Interviewer: What is the target?

Designer: An Ead/Ea22-like family protein from Citrobacter, possibly just one domain of it. The site combines a beta strand with neighbouring helices rich in nonpolar side chains.

Interviewer: Here is the target sequence: MTALNKQALLIENGQLVADTLRHLADNEIDSDYFAITSTNENGTEIDHELVITDYALQAAGTVDELVRALEAAEKRIAEHNFENRLLANADRDIKALRQRIAELEARTVCLPKLPVLGSNAEWYEGFAAGASGMRNECADAIRAAGIGVKGE

And the starting design, a 72-residue minibinder: NPSGGLSERIRVQLFDDDDGSIIEITFNITLDPDDDDDDPEVRSLTFPLIIEIAILGALLIALKIRKIRKQQ

Backbone model:
């Protein structure tokens, strides 16, 4: 029960006012004559002589135009609100995707530590060198894929 | 800010050919620029409508006064 409900009541009341003015012009108000003198802030005077029923019909037409303008404004507001909701949904989705990207970019992997073996054997030195070399090649390959390598 | 207000002085005269009398109602209509949310173009469109309604009200009052006078 918000501004939209209030505007709907104004439109309905405006239509009733215009219909009432036309009814009075057609059935109740005499076609007597009257004069209007208006003076604006500049001191300019404008004189009009009018028939009462013609003025009532003019006022009814003016109310009808106001009602039409209000209806158009309501439609524009509804379109704008729908667009704002779509933008808010898109913004929420973008923020969620950015957070997910940051989580993925922060991931690292750890490579296993090399075993500690006794020294003095040439095959041990060959084994240790080979294992270290392979570990380094794996680390390099993982970094080339954009994944961080943690540890040693 | 109160600048940009609209003001109009209105005189409505209802003539009576039977006795030559005139019923006259004079009033001022002022639209204050005190609401910052209002569009100046909207105010310039609504001011004539307010004047038109006020003139109609004054005219109905004048017609009522004339009817009362003729019943005496």
């Amino acid at each position: 029960m918000t501004a939209l409900n209030k505007q709907a009541l104004l439109i309905e009341n405006g239509q009733l006012v215009a219909d009432t003015l036309r009814h009075l012009a057609d059935n109740e108000i005499d076609s007597d004559y009257f004069a209007i003198t208006s003076t604006n802030e500049n001191g300019t005077e404008i004189d009009h002589e009018l028939v009462i029923t013609d003025y009532a019909l003019q006022a009814a037409g003016t109310v009808d135009e106001l009602v039409r303008a209000l209806e158009a404004a309501e439609k524009r507001i509804a379109e704008h609100n729908f667009e704002n909701r779509l933008l808010a949904n898109a913004d929420r989705d973008i923020k969620a995707l950015r957070q997910r990207i940051a989580e993925l970019e922060a991931r690292t992997v750890c490579l296993p530590k090399l075993p500690v073996l006794g020294s003095n054997a040439e095959w041990y030195e060959g084994f240790a060198a080979g294992a270290s070399g392979m570990r380094n090649e794996c680390a390099d390959a993982i970094r080339a894929a954009g994944i961080g390598v943690k540890g040693e | 800010n109160p600048s940009g207000g609209l003001s109009e002085r209105i005189r409505v005269q209802l003539f009576d050919d039977d006795d030559g009398s005139i019923i006259e109602i004079t009033f001022n209509i002022t639209l204050d620029p005190d609401d910052d949310d209002d569009d100046p173009e909207v105010r310039s469109l609504t001011f004539p409508l307010i004047i038109e309604i006020a003139i109609l009200g004054a005219l109905l009052i004048a017609l009522k006064i004339r009817k009362i006078r003729k019943q005496q």

How do they meet?

Designer: The binder's first strand pairs with the target strand around A35 to T39, and its helix lies against target residues including F34, I52 and Y55. All structures and outcomes here are computed predictions, with no experiment behind them. Each mutant is compared with the template, the best design so far.

Interviewer: I'm worried Q13N with L59Y might wreck binding. Should I be?

Designer: Yes, binding is predicted to worsen. In the template, strand residue Q13 makes a backbone hydrogen bond with target A35, and helix residue L59 rests on target F34 and I52. The mutant has no reliable placement. Tyrosine may be too bulky there, or asparagine may suit the strand poorly.

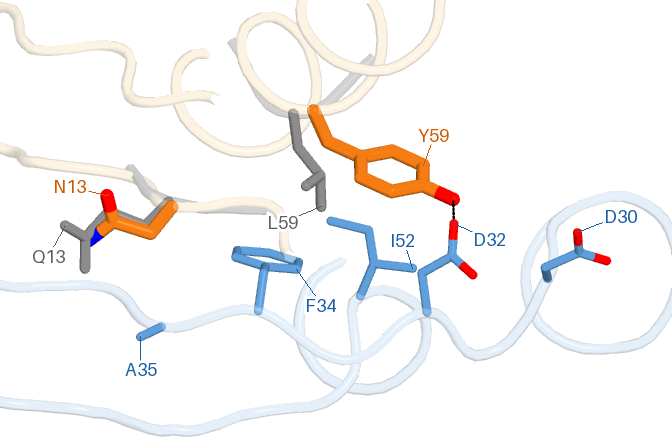
L59Y and Q13N near target F34, A35 and I52, with old side chains gray, new ones orange and target residues blue. Each close-up shows one of several predicted models, with close polar atoms joined by dashes; some don't hold up in repeat predictions, and the text doesn't count them.

Interviewer: Does the S7A, R9K mutant lose affinity?

Designer: No, predicted affinity is about the same. Binder S7 hydrogen-bonds to target E41, whereas A7 only grazes it. K9 keeps R9's backbone pairing with target T39, which needs no particular side chain. The template stays.

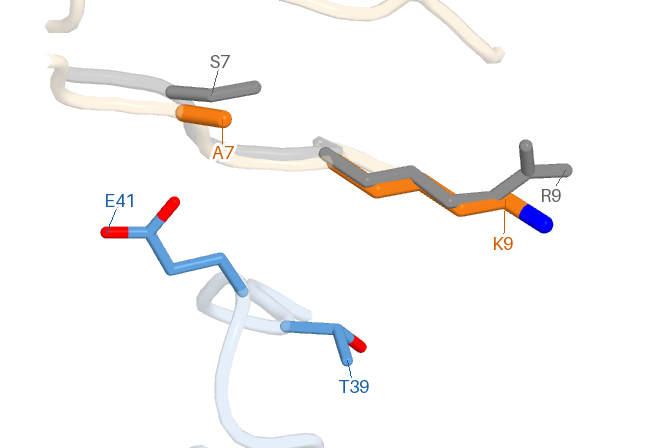
S7A and R9K beside target T39 and E41.

Interviewer: Is I55F with L59V harmful or helpful?

Designer: Very harmful, the prediction says. On the binder helix, I55 packs against target I36 and Y55, and L59 against target F34 and I52. The mutant's position becomes uncertain. Both replacements are hydrophobic, so shape probably matters: one adds a ring, the other shortens the reach.

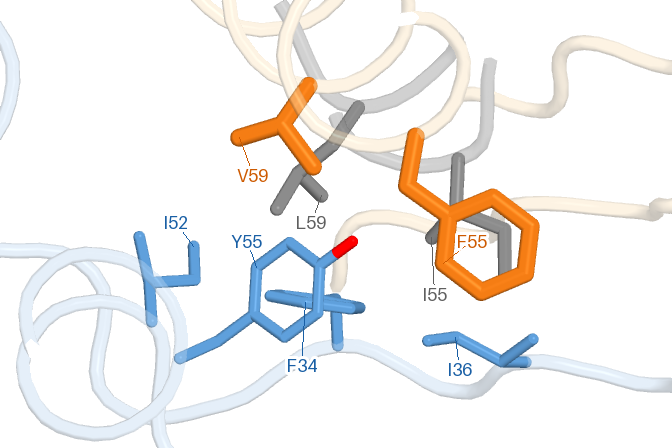
I55F and L59V among target F34, I36, I52 and Y55.

Interviewer: What is the expected outcome of G5S with L63E?

Designer: Likely weaker binding, with no dependable pose. Binder loop residue G5 only brushes target E41, but helix residue L63 sits against target I52. Glutamate may bring an unwelcome charge to that nonpolar contact, near target D30 and D32.

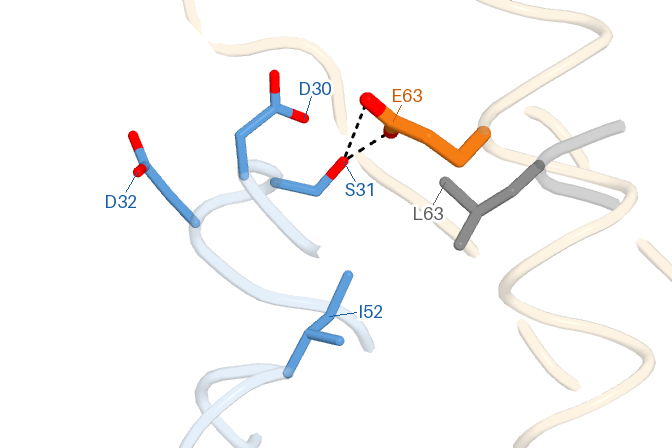
L63E with target D30, D32 and I52.

Interviewer: S7R with R11Y: keep or toss?

Designer: Toss; predicted binding falls sharply, and the pose is unresolved. Binder S7 normally contacts target E41, while R11 holds target T37 through backbone pairing, packing and a further hydrogen bond. A rigid ring may replace that flexible arginine poorly, though S7R could also contribute.

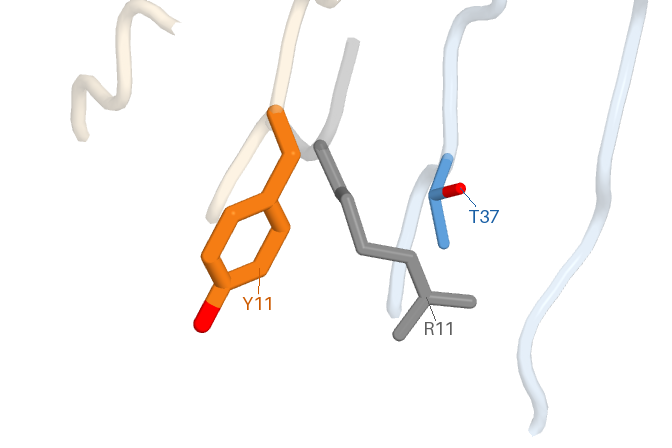
R11Y next to target T37.

Interviewer: Should I worry about S7R with R66Y?

Designer: Yes, binding is expected to be much worse, with no trustworthy pose. Binder helix residue R66 forms a salt bridge with target D32, which neutral tyrosine cannot do. But S7R, beside target E41, is present again, so the cause stays ambiguous.

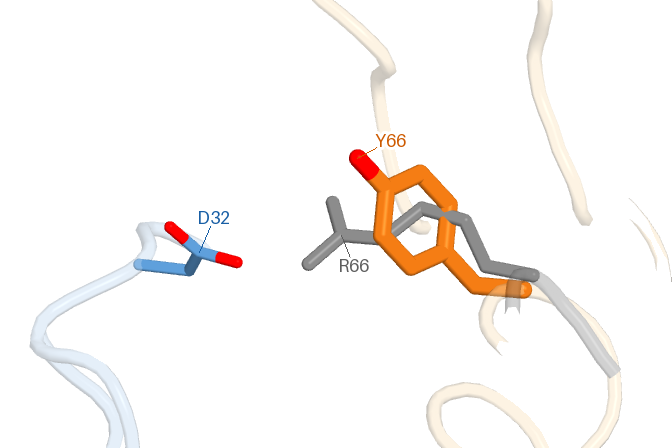
R66Y near target D32, with the mutant laid onto the template's pose.

Interviewer: Does R11Y with V12W cost affinity?

Designer: Yes, a great deal, by prediction. The template's R11 pairs with target T37, and V12 lightly touches target F34 and A35. The mutant finds no convincing fit. Adjacent large aromatics may crowd the paired strands.

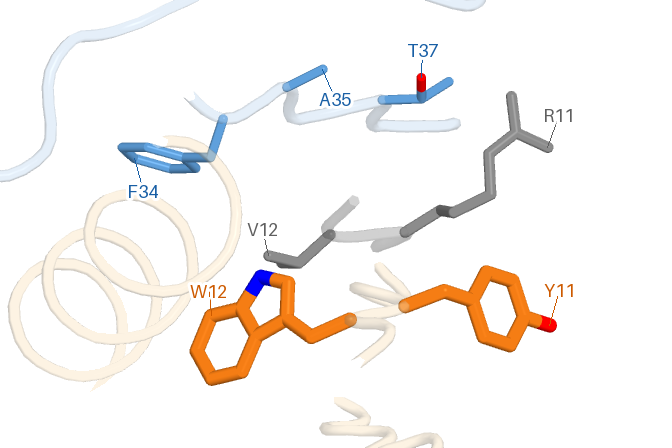
R11Y and V12W by target F34, A35 and T37, laid onto the template's pose.

Interviewer: Do G5F, R11N and L63Y together help or harm?

Designer: They do heavy harm to modelled binding and leave the pose in doubt. They alter the binder's loop near target E41, its strand at target T37 and its helix at target I52. Asparagine's low strand preference might matter, as might either new ring.

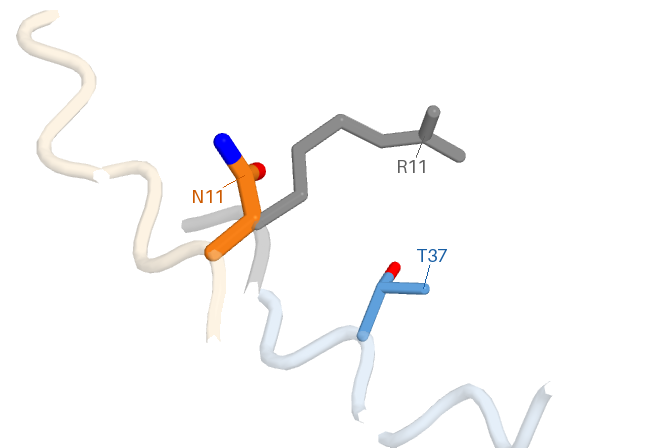
R11N opposite target T37.

Interviewer: What should I expect from V12F with F15N?

Designer: Probably far weaker binding. Binder V12 skims target F34 and A35, and F15 packs against both. The mutant cannot be placed with confidence. Moving the ring along the strand may crowd one spot while stripping nonpolar cover from another.

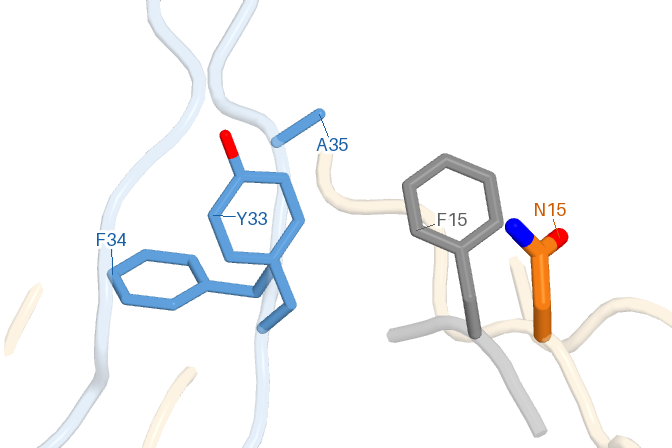
V12F's partner edit F15N near target Y33, F34 and A35, laid onto the template's pose.

Interviewer: Keep or toss I10M with F15M?

Designer: Toss; computed binding worsens, without a settled pose. Binder I10 leans on target S38, and F15 on target F34 and A35. Flexible methionines may support the strand less well than branched and aromatic residues.

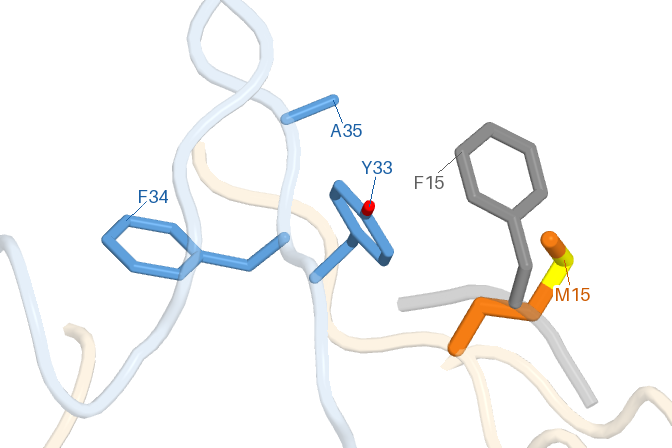
F15M alongside target Y33, F34 and A35.

Interviewer: Could R9L with R66P wreck binding?

Designer: Yes, the predicted loss is large, and no clear pose emerges. Leucine could in principle keep binder R9's backbone pairing with target T39. Proline is the likelier culprit, since it disrupts helices and cannot keep R66's salt bridge with target D32.

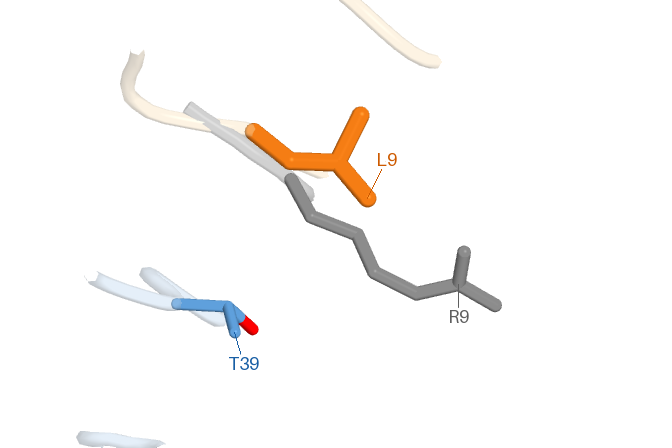
R9L across from target T39.

Interviewer: Does the Q13T, I53M mutant lose affinity?

Designer: No, it gains predicted affinity and becomes the template. Binder T13 keeps the backbone bond with target A35, and threonine generally favors strands. On the helix, M53 reaches target T62, where I53 has no steady contact. Binder V12 also settles against target F34, although E8 loses its packing on target T39 and R11 its additional hydrogen bond to target T37. Either edit could be responsible.

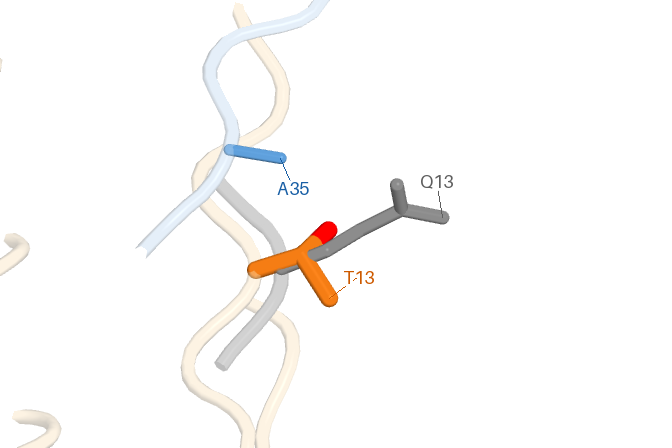
Q13T beside target A35.

Interviewer: Are F15Y, I29V and L45I harmful or helpful?

Designer: Helpful in the prediction, so all three carry forward. The contacts hardly explain why. Binder F15 packs on target A35, while Y15 merely grazes it and target Y33. Binder positions 29, in the second strand, and 45, in the helix, have no steady target contact before or after. M53 does gain packing on target A59.

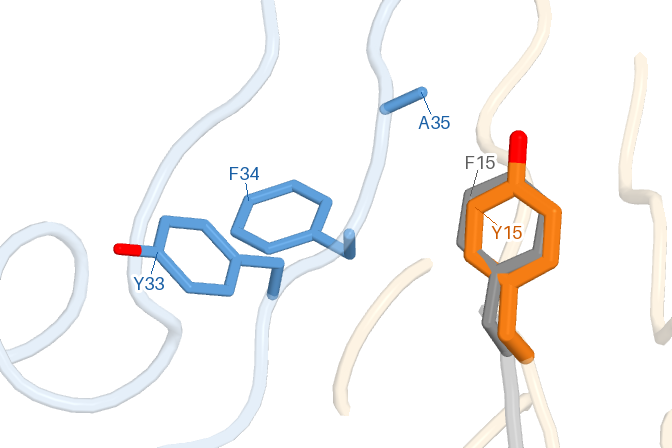
F15Y with target Y33, F34 and A35.

Interviewer: How is E8S with L63M expected to compare?

Designer: Likely worse binding than the template. Binder strand residue E8 packs on target S38, which the shorter serine scarcely reaches. M63 keeps leucine's contact with target I52 and adds target I29, but binder R66 loses a salt bridge with target D30. Those losses may outweigh the added packing.

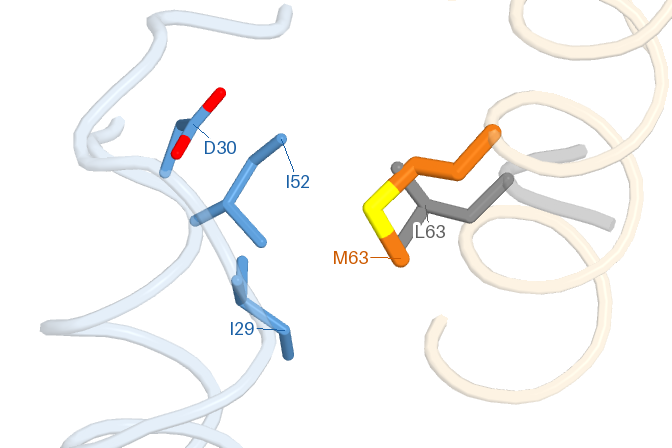
L63M near target I29, D30 and I52.

Interviewer: E8S with D17R: keep or toss?

Designer: Toss; predicted binding is far worse. Binder S8 again gives up packing on target S38. Loop residue D17 lies near the like-charged target D32, so arginine looks attractive, yet it makes only glancing contact. Binder Y15 gains packing on target F34. These changes don't explain so large a drop.

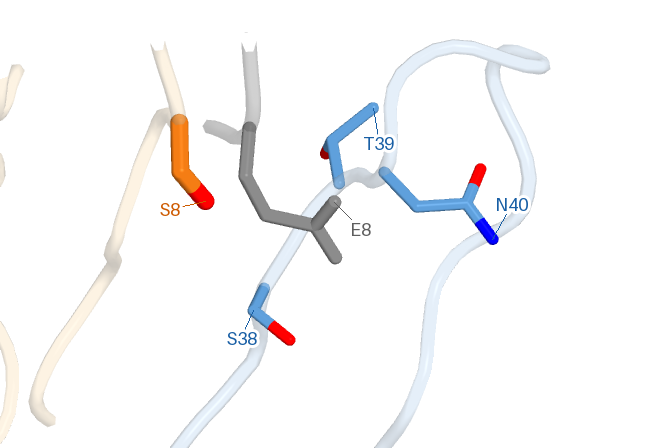
E8S beside target S38, T39 and N40.

Interviewer: I'm uneasy about R11N, D17Y and L49K. Should I be?

Designer: Yes, modelled binding drops steeply. Binder N11 keeps backbone pairing with target T37 but loses arginine's packing. K49 trades light contact with target T62 and L66 for a brush with target E65. Binder I10, E52 and M53 lose contacts with target S38, Q58 and A59, respectively. Y17 packs on target Y33, and Y15 pairs with its backbone, but these gains apparently cannot compensate.

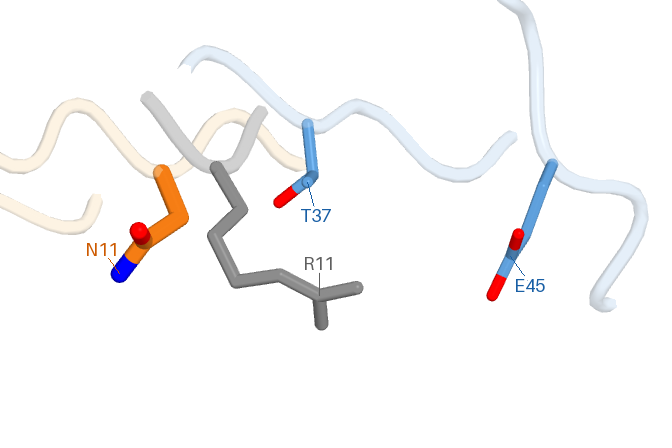
R11N with target T37 and E45.

Interviewer: Does E8Q with L56A lose affinity?

Designer: No, predicted affinity rises, making this the template. Binder Q8 hydrogen-bonds to the backbone of target T39, in place of E8's packing on target S38. In the helix, L56 contacts target L21, Y55 and A59, while A56 keeps only L21.

The pose shifts, perhaps because alanine makes room. Binder E52 loses hydrogen bonds to target Y55, Q58 and T62. In exchange, binder D35 and E41 form salt bridges with target K6 and R76, and binder D39 packs on target I77. Neither edit is tested alone.

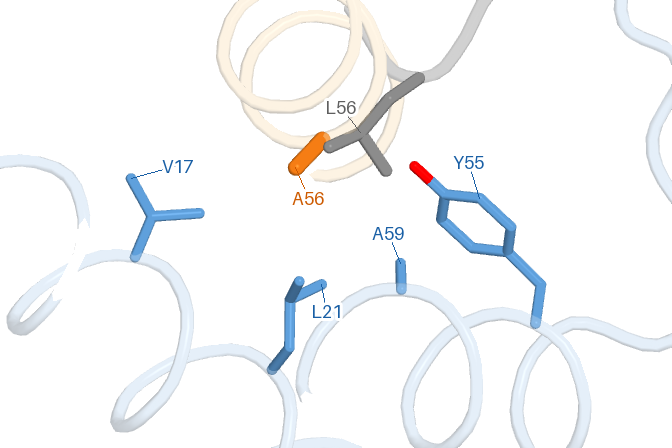
L56A among target V17, L21, Y55 and A59.

Interviewer: Is I45T with T46S helpful or harmful?

Designer: Harmful to predicted binding. In the template's helix, I45 packs against target L66, A69 and L70, and T46 against target L10 and L70. Neither replacement holds a steady contact. The pose shifts, restoring binder E52's hydrogen bonds but losing the contacts with target K6, R76 and I77. Nonpolar bulk here probably anchors the helix.

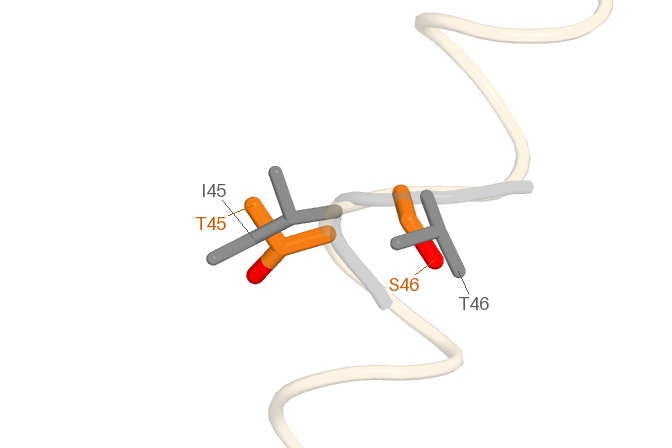
I45T and T46S, with the template laid onto the mutant's pose.

Interviewer: Which design comes out best?

Designer: The one carrying E8Q, Q13T, F15Y, I29V, L45I, I53M and L56A. It has a confident modelled interface and is predicted to bind far better than the start.

Its sequence is: NPSGGLSQRIRVTLYDDDDGSIIEITFNVTLDPDDDDDDPEVRSITFPLIIEMAIAGALLIALKIRKIRKQQ

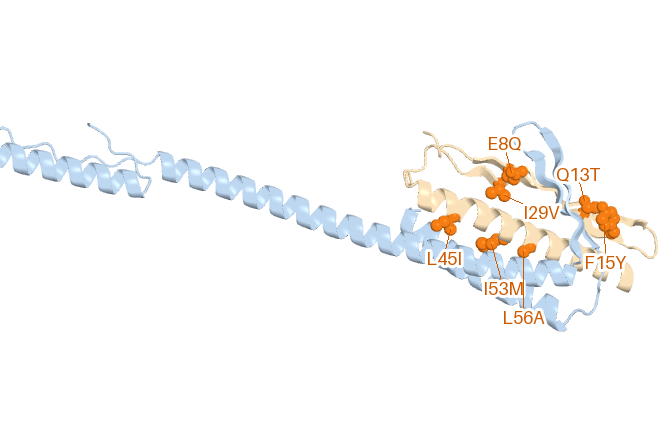
The final complex, target pale blue and binder pale orange, with side chains that differ from the start as orange spheres.

Interviewer: So what does this target want from a binder?

Designer: The predictions favor a strand that pairs through binder positions 9, 11 and 13 with target T39, T37 and A35. They favor glutamine at 8, arginine at 11 to reach target E45, and strand-friendly residues such as I10, V12 and T13.

They also favor a largely aliphatic helix face. Binder I45, T46 and L49 cover the patch around target L66 and L70, M53 reaches target V17, and a small A56 meets target L21. Binder I55 and L59 cover target F34, I36, I52 and Y55, and L63 meets target L24. Around the edges, binder D35, E41 and R66 complement the charges of target K6, R76 and D32.

With the caution that these edits come in groups, the predictions argue against aromatics at binder positions 11, 12, 55, 59 and 63, serine at 8, asparagine at 11, smaller polar residues at 45 and 46, and losing arginine at 66.